Changing a Minibinder Against a Knr4/Smi1-like Domain, Variant by Variant

The target is a Knr4/Smi1-like domain-containing protein from Planctomycetia, and the sequence shown may be one domain of it. The family takes its name from a yeast protein linked to the control of cell wall synthesis.

Target sequence: MRKLWARIKAALRASAPDRLAVLAGGATPEVIADAETRLGVTLPVDVRESYAVHNGSGDADVLAHRTMGLIDVPLLSLDAVVRDREMWLGWWEDGSFDDRRADPRGPVRAQWWCRGWVPVTWDGGGDHLCIDLDPASGGVSGQVIYFCHEVGPVEVVAPSWRAYLEGYAADLESGRLRFEGGELVALG

The site on the target mixes helix and loop. Its helices supply R83, D84, M87, W88 and W91, and its loops supply D59, F97, R100, W122, D123, the glycines G124 to G126, H149 and E150. It therefore offers broad aromatic surface, several acidic groups and a few basic ones. The binder is a minibinder of 65 residues.

Starting binder sequence: MTKDELKALLLEVAEEEGLDITEGSEEQEDAMRHFYGLGPSPTDDDAEENKEAFREVLRELAKKR

Computed backbone of the complex, before any changes:
Amino acid sequence: MRKLWARIKAALRASAPDRLAVLAGGATPEVIADAETRLGVTLPVDVRESYAVHNGSGDADVLAHRTMGLIDVPLLSLDAVVRDREMWLGWWEDGSFDDRRADPRGPVRAQWWCRGWVPVTWDGGGDHLCIDLDPASGGVSGQVIYFCHEVGPVEVVAPSWRAYLEGYAADLESGRLRFEGGELVALG
Amino acid sequence: MTKDELKALLLEVAEEEGLDITEGSEEQEDAMRHFYGLGPSPTDDDAEENKEAFREVLRELAKKR
């Protein structure tokens, strides 16, 4: 996991170095265990390993969403993960979304929220990449899904957090994604 | 409306409601998260509809205090 973040950071240093200034250091095992207790889940090994390298990026956009359009986004700290998940889960459980209908592609539960979804990114407008710990039939626990605040869950974007980060790092290294004038753009 | 325009609109509505919410505060961020989570779809880009949604959010958050 450390080498994978090093690839992403090398790409950021080359074309958007200001984003590295607020990238947090790793969470301790105690901080990770506390977050798991507050969430009531056990995080996948690759997610724990990732947070042991970097516990959020503040407001620095170091990752990307692609499902509803290309936008660079921050990594949520574990405290922000717990906060955002508690908000969504609270609204789901109090019936706030009872009149909303979800229609995701692939093996994602067709509901507006789920106890098993852990948001790890945020686009500033209510969209998240989530770690899905309770997939629909045919899904993989730990798969990364896109959640859109307007339409609900949309799709699986990677089979794991490691696979998401590997794909993102490769896209930056190949030039399929690049920063131009401080903006993330796709080529081809 | 842009995210910055919506944040400014929230602060305007907060002042109208007699609430002391400052720019960059946790209260502003919490209200924005509630607006996006519970609020209207992006087709509701009317400033008056957004102000009414912010009033509802701010009043609901005030009840929890």

Every structure and every outcome described here comes from a model's prediction; nothing has been measured in a laboratory.

In the starting design, most contacts come from the binder's second helix. R33 lies between the target's R83, a like charge, and D84, with which it forms a salt bridge, and it also packs against M87 and W122. H34 sits on M87 and W91, Y36 on G125 and H149, and L38 on W91 and F97. The backbones of G37 and L38 hydrogen-bond to R100. From the first helix, K3 reaches the backbone of D123 and lies over G124, while P42, in the loop after helix 2, rests on E150. Each variant below is compared with the working design, meaning the best one so far.

The first variant is L38F, near the end of helix 2. L38 packs against the target's W91 and F97, and its backbone hydrogen-bonds to R100. The variant is inferior by the score, so L38 stays. The model gives no trustworthy placement for F38, so there are no new contacts to read. One plausible reason is size: phenylalanine is bulkier than leucine, and the space here may not admit it.

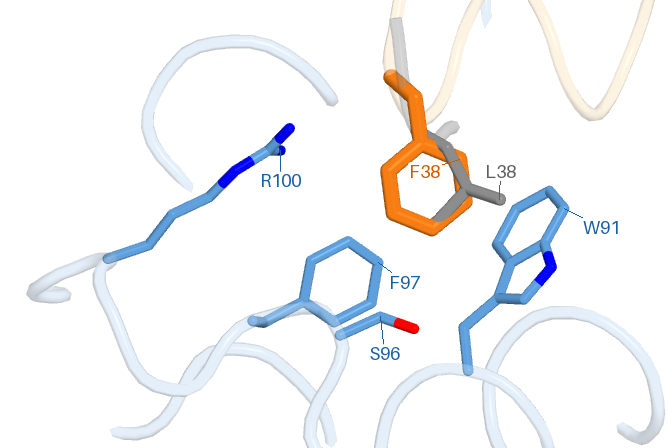
Close-up of L38F, with the old side chain in gray, the new one in orange and the target's W91, S96, F97 and R100 in blue. Here and below, any dashes link polar atoms that lie close in one sampled model; the text follows the consensus of the predictions, so the two can differ.

Next comes Y36F/G39P. Y36 packs on the target's G125 and H149, while G39, in the loop just after the helix, makes only slight contact with R100. The predicted effect is negative, and the working design is unchanged. Neither new residue is placed with confidence. Y36F removes a polar hydroxyl and G39P stiffens the loop; either could be to blame, and the pair cannot be separated.

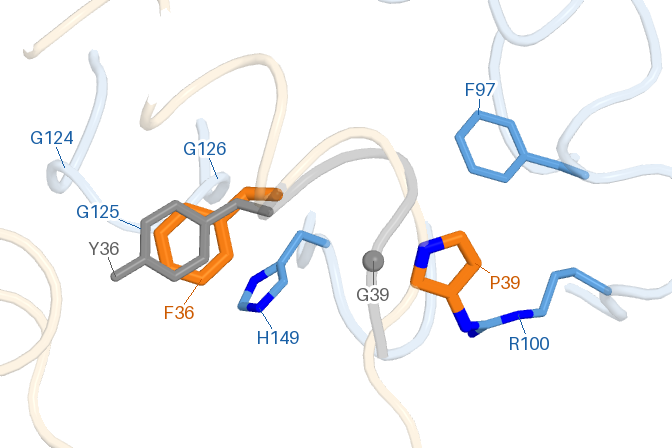
Close-up of Y36F/G39P, with the target's F97, R100, G124, G125, G126 and H149.

E29K reverses a charge on helix 2. E29 has little to do at the interface beyond a light touch on the target's R83. The mutation is expected to help, and K29 joins the working design. The new lysine forms a salt bridge with the target's D59 and packs on W122. Elsewhere, K3 gains a salt bridge with D123 and E26 gains one with R83. The likely reason is charge: a positive group suits the acidic D59 better than a negative one beside R83.

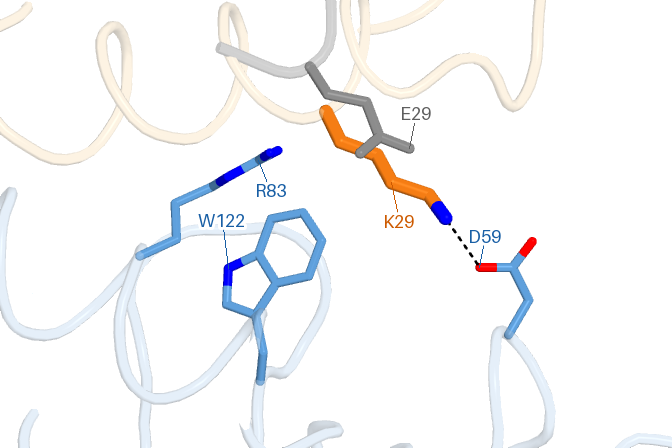
Close-up of E29K, with the target's D59, R83 and W122.

The next variant, R33A/H34Q/E56R, changes two contact residues and one distant one. R33 pairs with the target's D84 and packs on M87 and W122, though close to the like charge of R83. H34 packs on M87 and W91. E56, in helix 3, has no steady contact. By the score the variant is far inferior, and it is dropped. None of the three new side chains has a reliable position. Alanine is much smaller than arginine, so lost packing at position 33 may contribute, but the mutations were made together and none can be singled out.

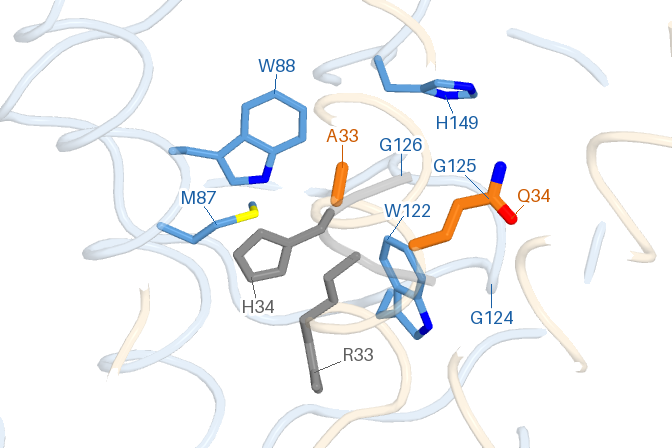
Close-up of R33A/H34Q, with the target's M87, W88, W122, G124, G125, G126 and H149.

G37R puts a long, charged side chain where there was none. G37 lies on helix 2 and contributes a backbone hydrogen bond to the target's R100. The mutation is expected to hurt badly, and glycine is kept. The model cannot place R37 with any certainty. Bulk is the simplest suspect, since glycine leaves room that arginine would fill, and a positive charge near R100 is unlikely to help.

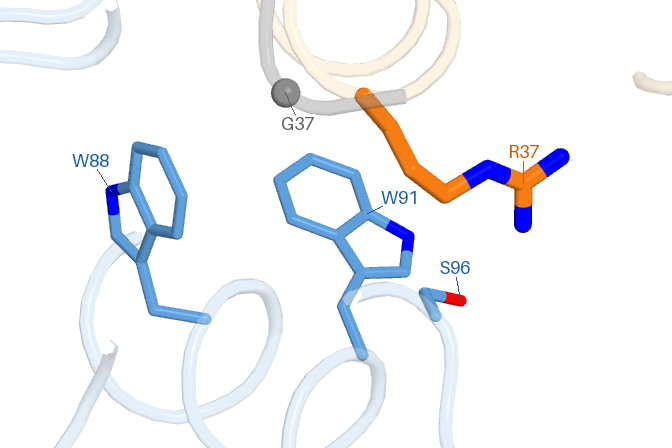
Close-up of G37R, with the target's W88, W91 and S96.

E26N/R33M/P42D touches three contact positions. E26 forms a salt bridge with the target's R83; R33 has its mixed role beside R83, D84, M87 and W122; P42 packs on E150. The predicted effect is strongly negative, and the working design stands. No dependable contacts are modelled for the new residues. E26N gives up a charge that paired with R83, and P42D brings a negative charge towards E150, so either may matter. R33M cannot be judged in this company.

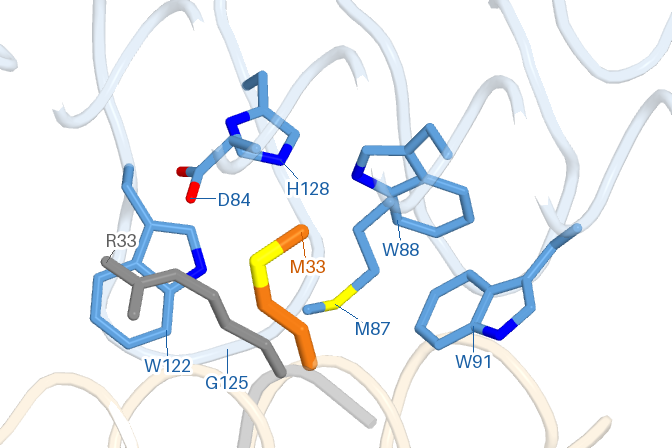
Close-up of R33M, with the target's D84, M87, W88, W91, W122, G125 and H128.

K29Q/P42S returns to the lysine gained earlier. K29 holds its salt bridge with the target's D59 and packs on W122, and P42 rests on E150. The variant ranks as inferior, so both residues stay. This time the new contacts can be read: Q29 only grazes D59, R83 and W122, and S42 has just a faint contact with E150. Glutamine is neutral and cannot form the salt bridge with D59, which probably accounts for part of the loss, though P42S may add to it.

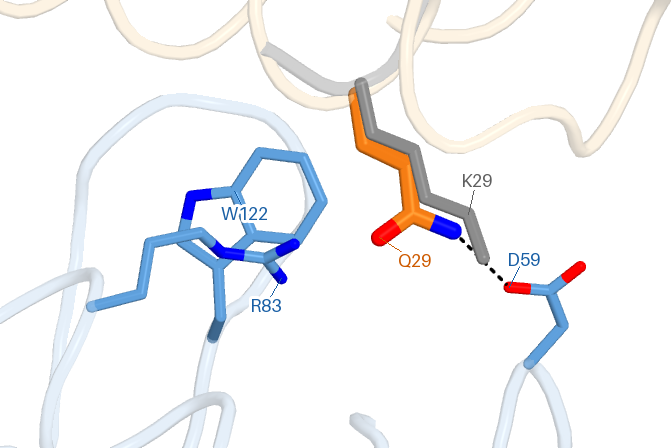
Close-up of K29Q, with the target's D59, R83 and W122.

R33L tests position 33 alone. R33 has a salt bridge with the target's D84 and packs on D84, M87 and W122, with the like charge of R83 nearby. The variant is superior by the score, and L33 enters the working design. Leucine packs on D84, M87, W88 and W122. Around it, M32 now packs on W122 and D30 on M87, although D30 also comes near the like charge of D84, and Y36 loses G126. The probable gain is a greasy side chain against largely apolar neighbors, without the repulsion from R83.

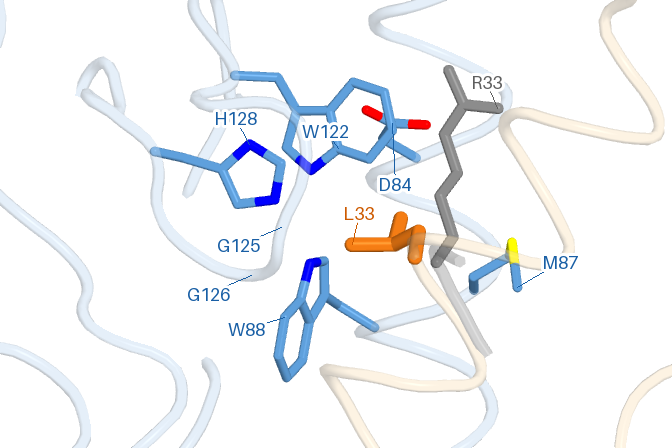
Close-up of R33L, with the target's D84, M87, W88, W122, G125, G126 and H128.

T43E adds a negative charge to the loop after helix 2. T43 has no steady contact with the target. The predicted effect is negative by a wide margin, and threonine stays for now. E43 cannot be placed confidently either. With no contact before and none to read after, the interface does not explain the result.

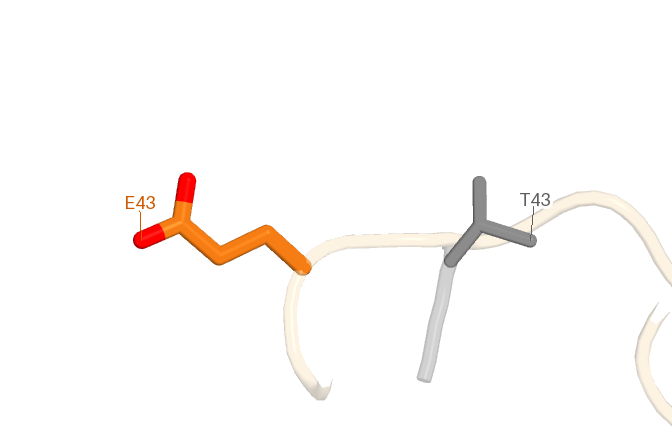
T43E laid onto the earlier design's pose, with no target residue close enough to be drawn.

E26Y/L61I pairs a contact residue with one at the edge. E26 packs on the target's R83 and forms a salt bridge with it; L61, in helix 3, scarcely reaches M87. The variant is expected to be much worse, and it is set aside. Neither replacement has a pose worth trusting. Tyrosine lacks the negative charge that pairs with R83, which is a reasonable explanation, while L61I is a subtle change whose share remains unknown.

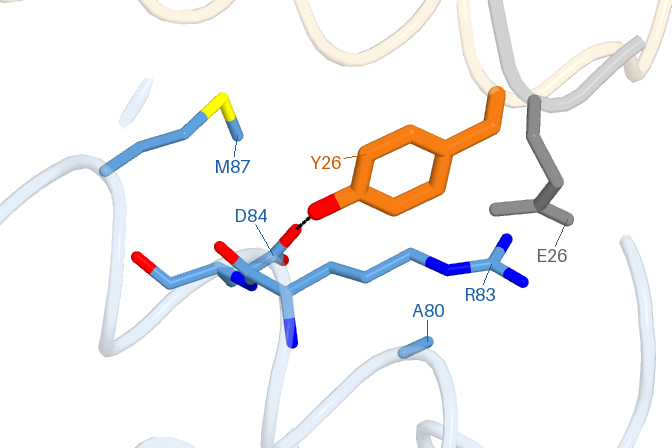
Close-up of E26Y, with the target's A80, R83, D84 and M87.

G39N/T43E/D46S changes three residues in the loop after helix 2. None of G39, T43 and D46 has a steady contact with the target. By the score this variant is superior, and all three mutations are carried forward. N39 lightly touches R100 and H149, while E43 and S46 still make no steady contact. Elsewhere, Y36 regains G126 and the backbone of P40 hydrogen-bonds to H149, though L38 loses F97. T43E did badly alone, so its partners seem to matter, perhaps through the loop itself, but the contacts do not show how.

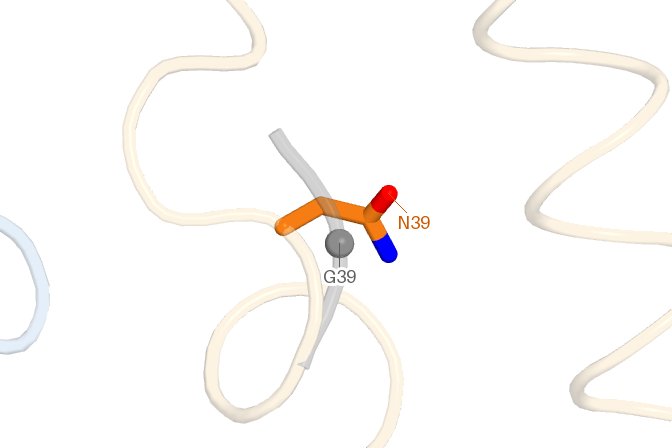
Close-up of G39N, with no target residue close enough to be drawn.

M32A trims a side chain on helix 2. M32 packs on the target's W122. The mutation is expected to hurt, so methionine remains. A32 still packs on W122, so the contact is not lost outright. Alanine is smaller, however, and probably covers less of that broad aromatic surface.

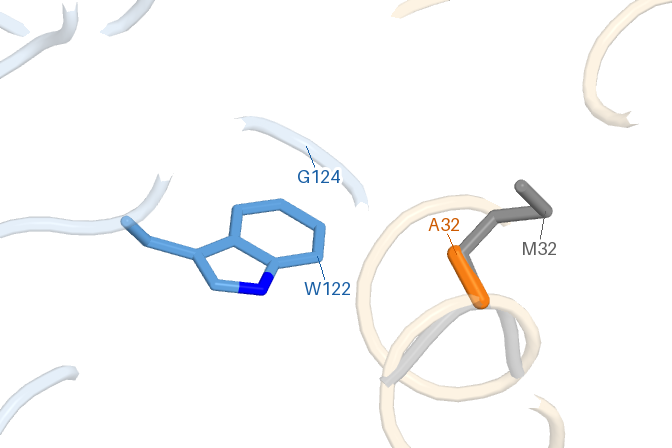
Close-up of M32A, with the target's W122 and G124.

E26D/P42G makes one conservative change and one loosening change. E26 forms a salt bridge with the target's R83, and P42 no longer has a steady contact. The predicted effect is positive, and both mutations join the working design. D26 keeps the salt bridge and also packs on R83; G42 touches nothing steadily. Two hydrogen bonds disappear, from K3 to the backbone of D123 and from the backbone of P40 to H149. Aspartate keeps the needed charge on a shorter side chain, which may suit R83, but the gain cannot be divided between the two mutations.

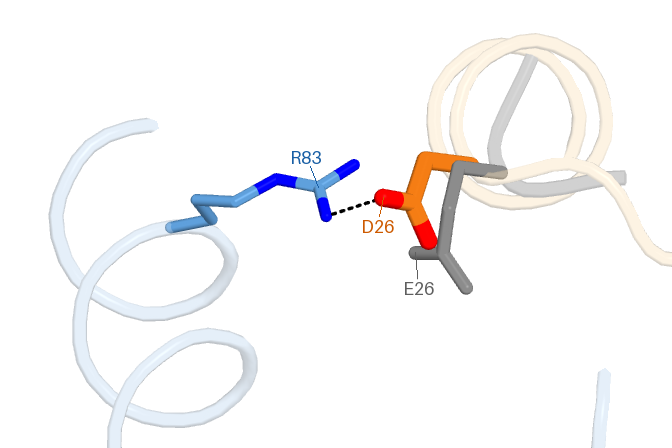
Close-up of E26D, with the target's R83.

Y36L replaces an aromatic residue with an aliphatic one. Y36 packs on the target's G125, G126 and H149. The variant is far inferior by the score, and tyrosine stays. L36 has no confidently modelled position. Leucine has neither the flat ring nor the hydroxyl of tyrosine, and losing one or both is the likely cost.

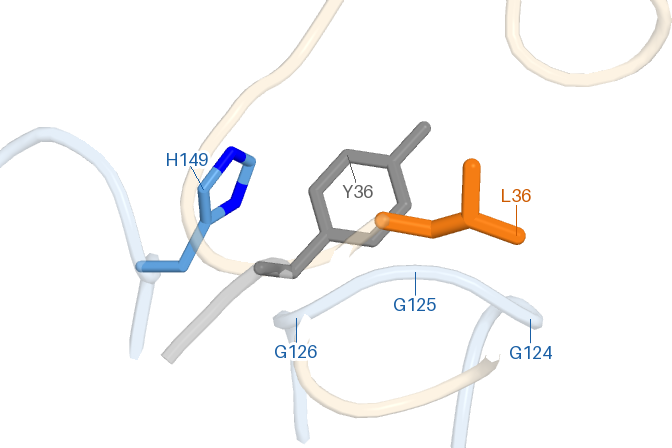
Y36L laid onto the earlier design's pose, with the target's G124, G125, G126 and H149.

K3R/K29Q changes both lysines at the interface. K3 forms a salt bridge with the target's D123 and packs on D123, G124 and G125; K29 forms one with D59 and packs on W122. The predicted effect is heavily negative, so both lysines are kept. The model offers no firm placement for either new residue. K3R keeps its positive charge and K29Q does not, so the lost pairing with D59 is one likely factor, but arginine's different shape at position 3 could be another.

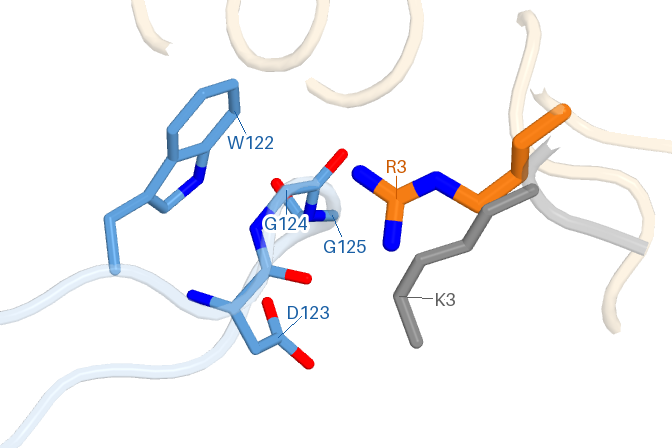
K3R laid onto the earlier design's pose, with the target's W122, D123, G124 and G125.

Y36T returns to the tyrosine, which still packs on the target's G125, G126 and H149. This mutation too is expected to hurt severely, and the working design is left alone. T36 cannot be located with confidence. Threonine has a hydroxyl but no ring and much less bulk, so a polar group by itself does not seem to be enough here.

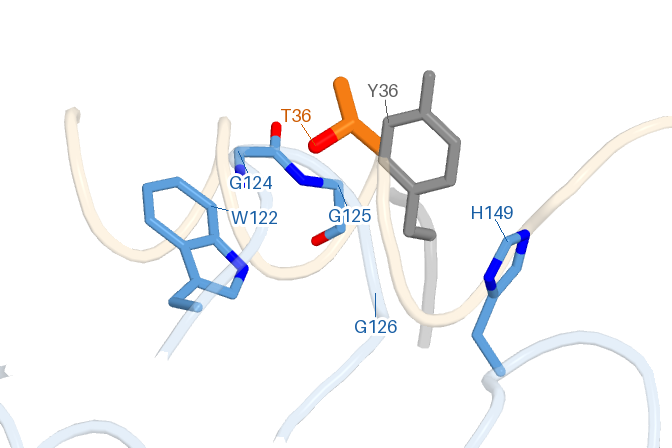
Y36T laid onto the earlier design's pose, with the target's W122, G124, G125, G126 and H149.

K3M/D30N/N39S removes two charges and alters the loop. K3 has its salt bridge with the target's D123 and packs on the neighboring glycines. D30 forms a salt bridge with R83 while lying near the like charge of D84. N39 makes no steady contact. The variant falls far behind, and nothing is carried over. Its new residues have no reliable contacts. Methionine cannot pair with D123, nor can neutral asparagine form a salt bridge with R83; either loss could contribute, and the trial does not separate them.

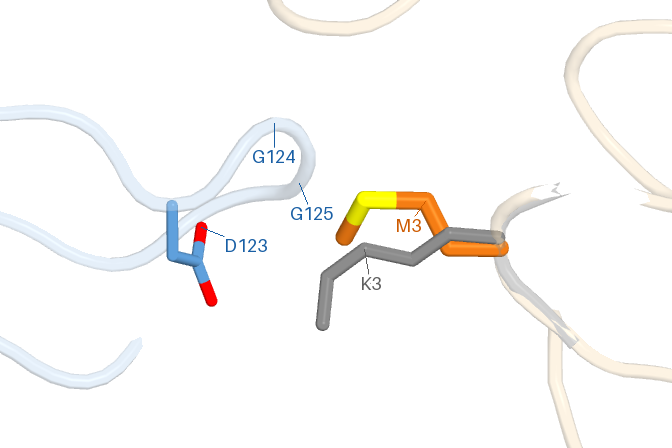
K3M laid onto the earlier design's pose, with the target's D123, G124 and G125.

M32K/L33M/Y36R alters three contact residues of helix 2. M32 packs on the target's W122; L33 on D84, M87, W88 and W122; Y36 on G125, G126 and H149. By the score the variant is greatly inferior, and the working design remains. None of the new side chains is placed credibly. Two of the mutations put positive charge where uncharged side chains had packed, a plausible source of trouble, but the share of each, L33M included, is unknown.

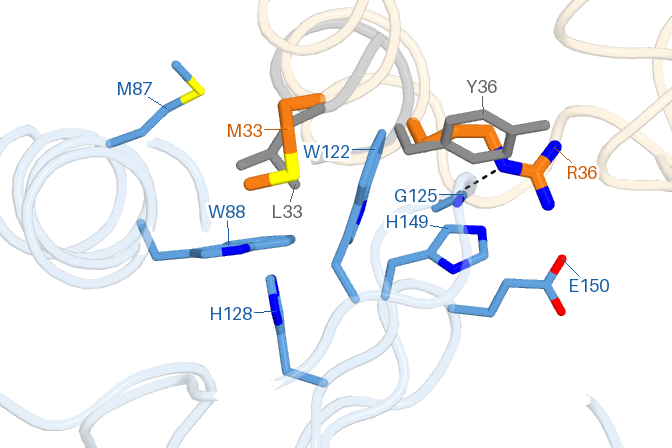
Close-up of L33M/Y36R, with the target's M87, W88, W122, G125, H128, H149 and E150.

The best design overall is therefore the one reached with E26D/P42G. Relative to the start it carries E26D, E29K, R33L, G39N, P42G, T43E and D46S, and it is predicted to be far better than the starting design.

Final binder sequence: MTKDELKALLLEVAEEEGLDITEGSDEQKDAMLHFYGLNPSGEDDSAEENKEAFREVLRELAKKR

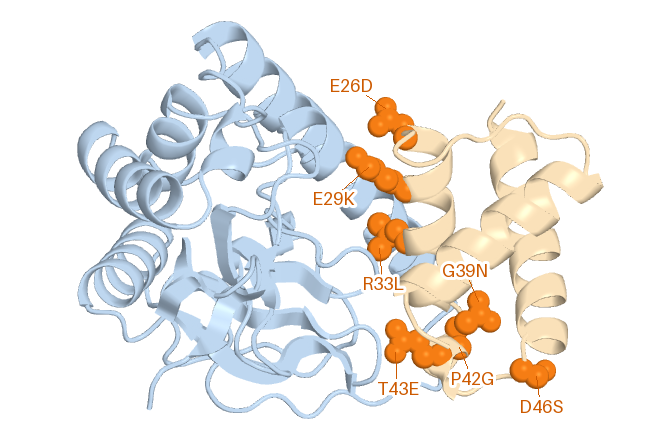
The whole final complex, with the target in pale blue, the binder in pale orange and the side chains that differ from the start as orange spheres.

What the predictions favor is a binder whose second helix carries most of the interface, with an apolar center and charges matched around it. At the center, leucine at 33 suits the target's M87, W88 and W122, and it beat arginine in a direct comparison. Methionine and alanine there appeared only in losing combinations, so they are not excluded. Methionine at 32 is favored over the smaller alanine against W122. Leucine at 38 is favored over phenylalanine beside W91, and H34 is worth keeping on M87 and W91, though its one replacement came with others.

Position 36 calls for tyrosine against the target's G125, G126 and H149. Leucine and threonine each failed alone; phenylalanine and arginine failed only in company, so the value of the hydroxyl is unsettled. Position 37 should stay glycine, where the backbone meets R100 and the one large side chain tried did badly.

Around this center, charge should answer charge. A lysine at 29 faces the target's D59, and both variants that replaced it with glutamine lost, each alongside another mutation. A lysine at 3 faces D123, and an acid at 26 faces R83, with aspartate in the best design. D30 also pairs with R83, despite its closeness to D84. The evidence at 3, 26 and 30 comes from combined mutations, so it is suggestive and not proven even within the model.

The loop from 39 to 46 calls for the most caution. It makes few direct contacts, yet its changes mattered: T43E lost alone and won beside G39N and D46S, even though E43 ends up near the like charge of the target's E150. Loop mutations are best judged together. The things to avoid are bulk at 37, loss of the aromatic ring at 36, and giving up a charge that already has an opposite partner on the target.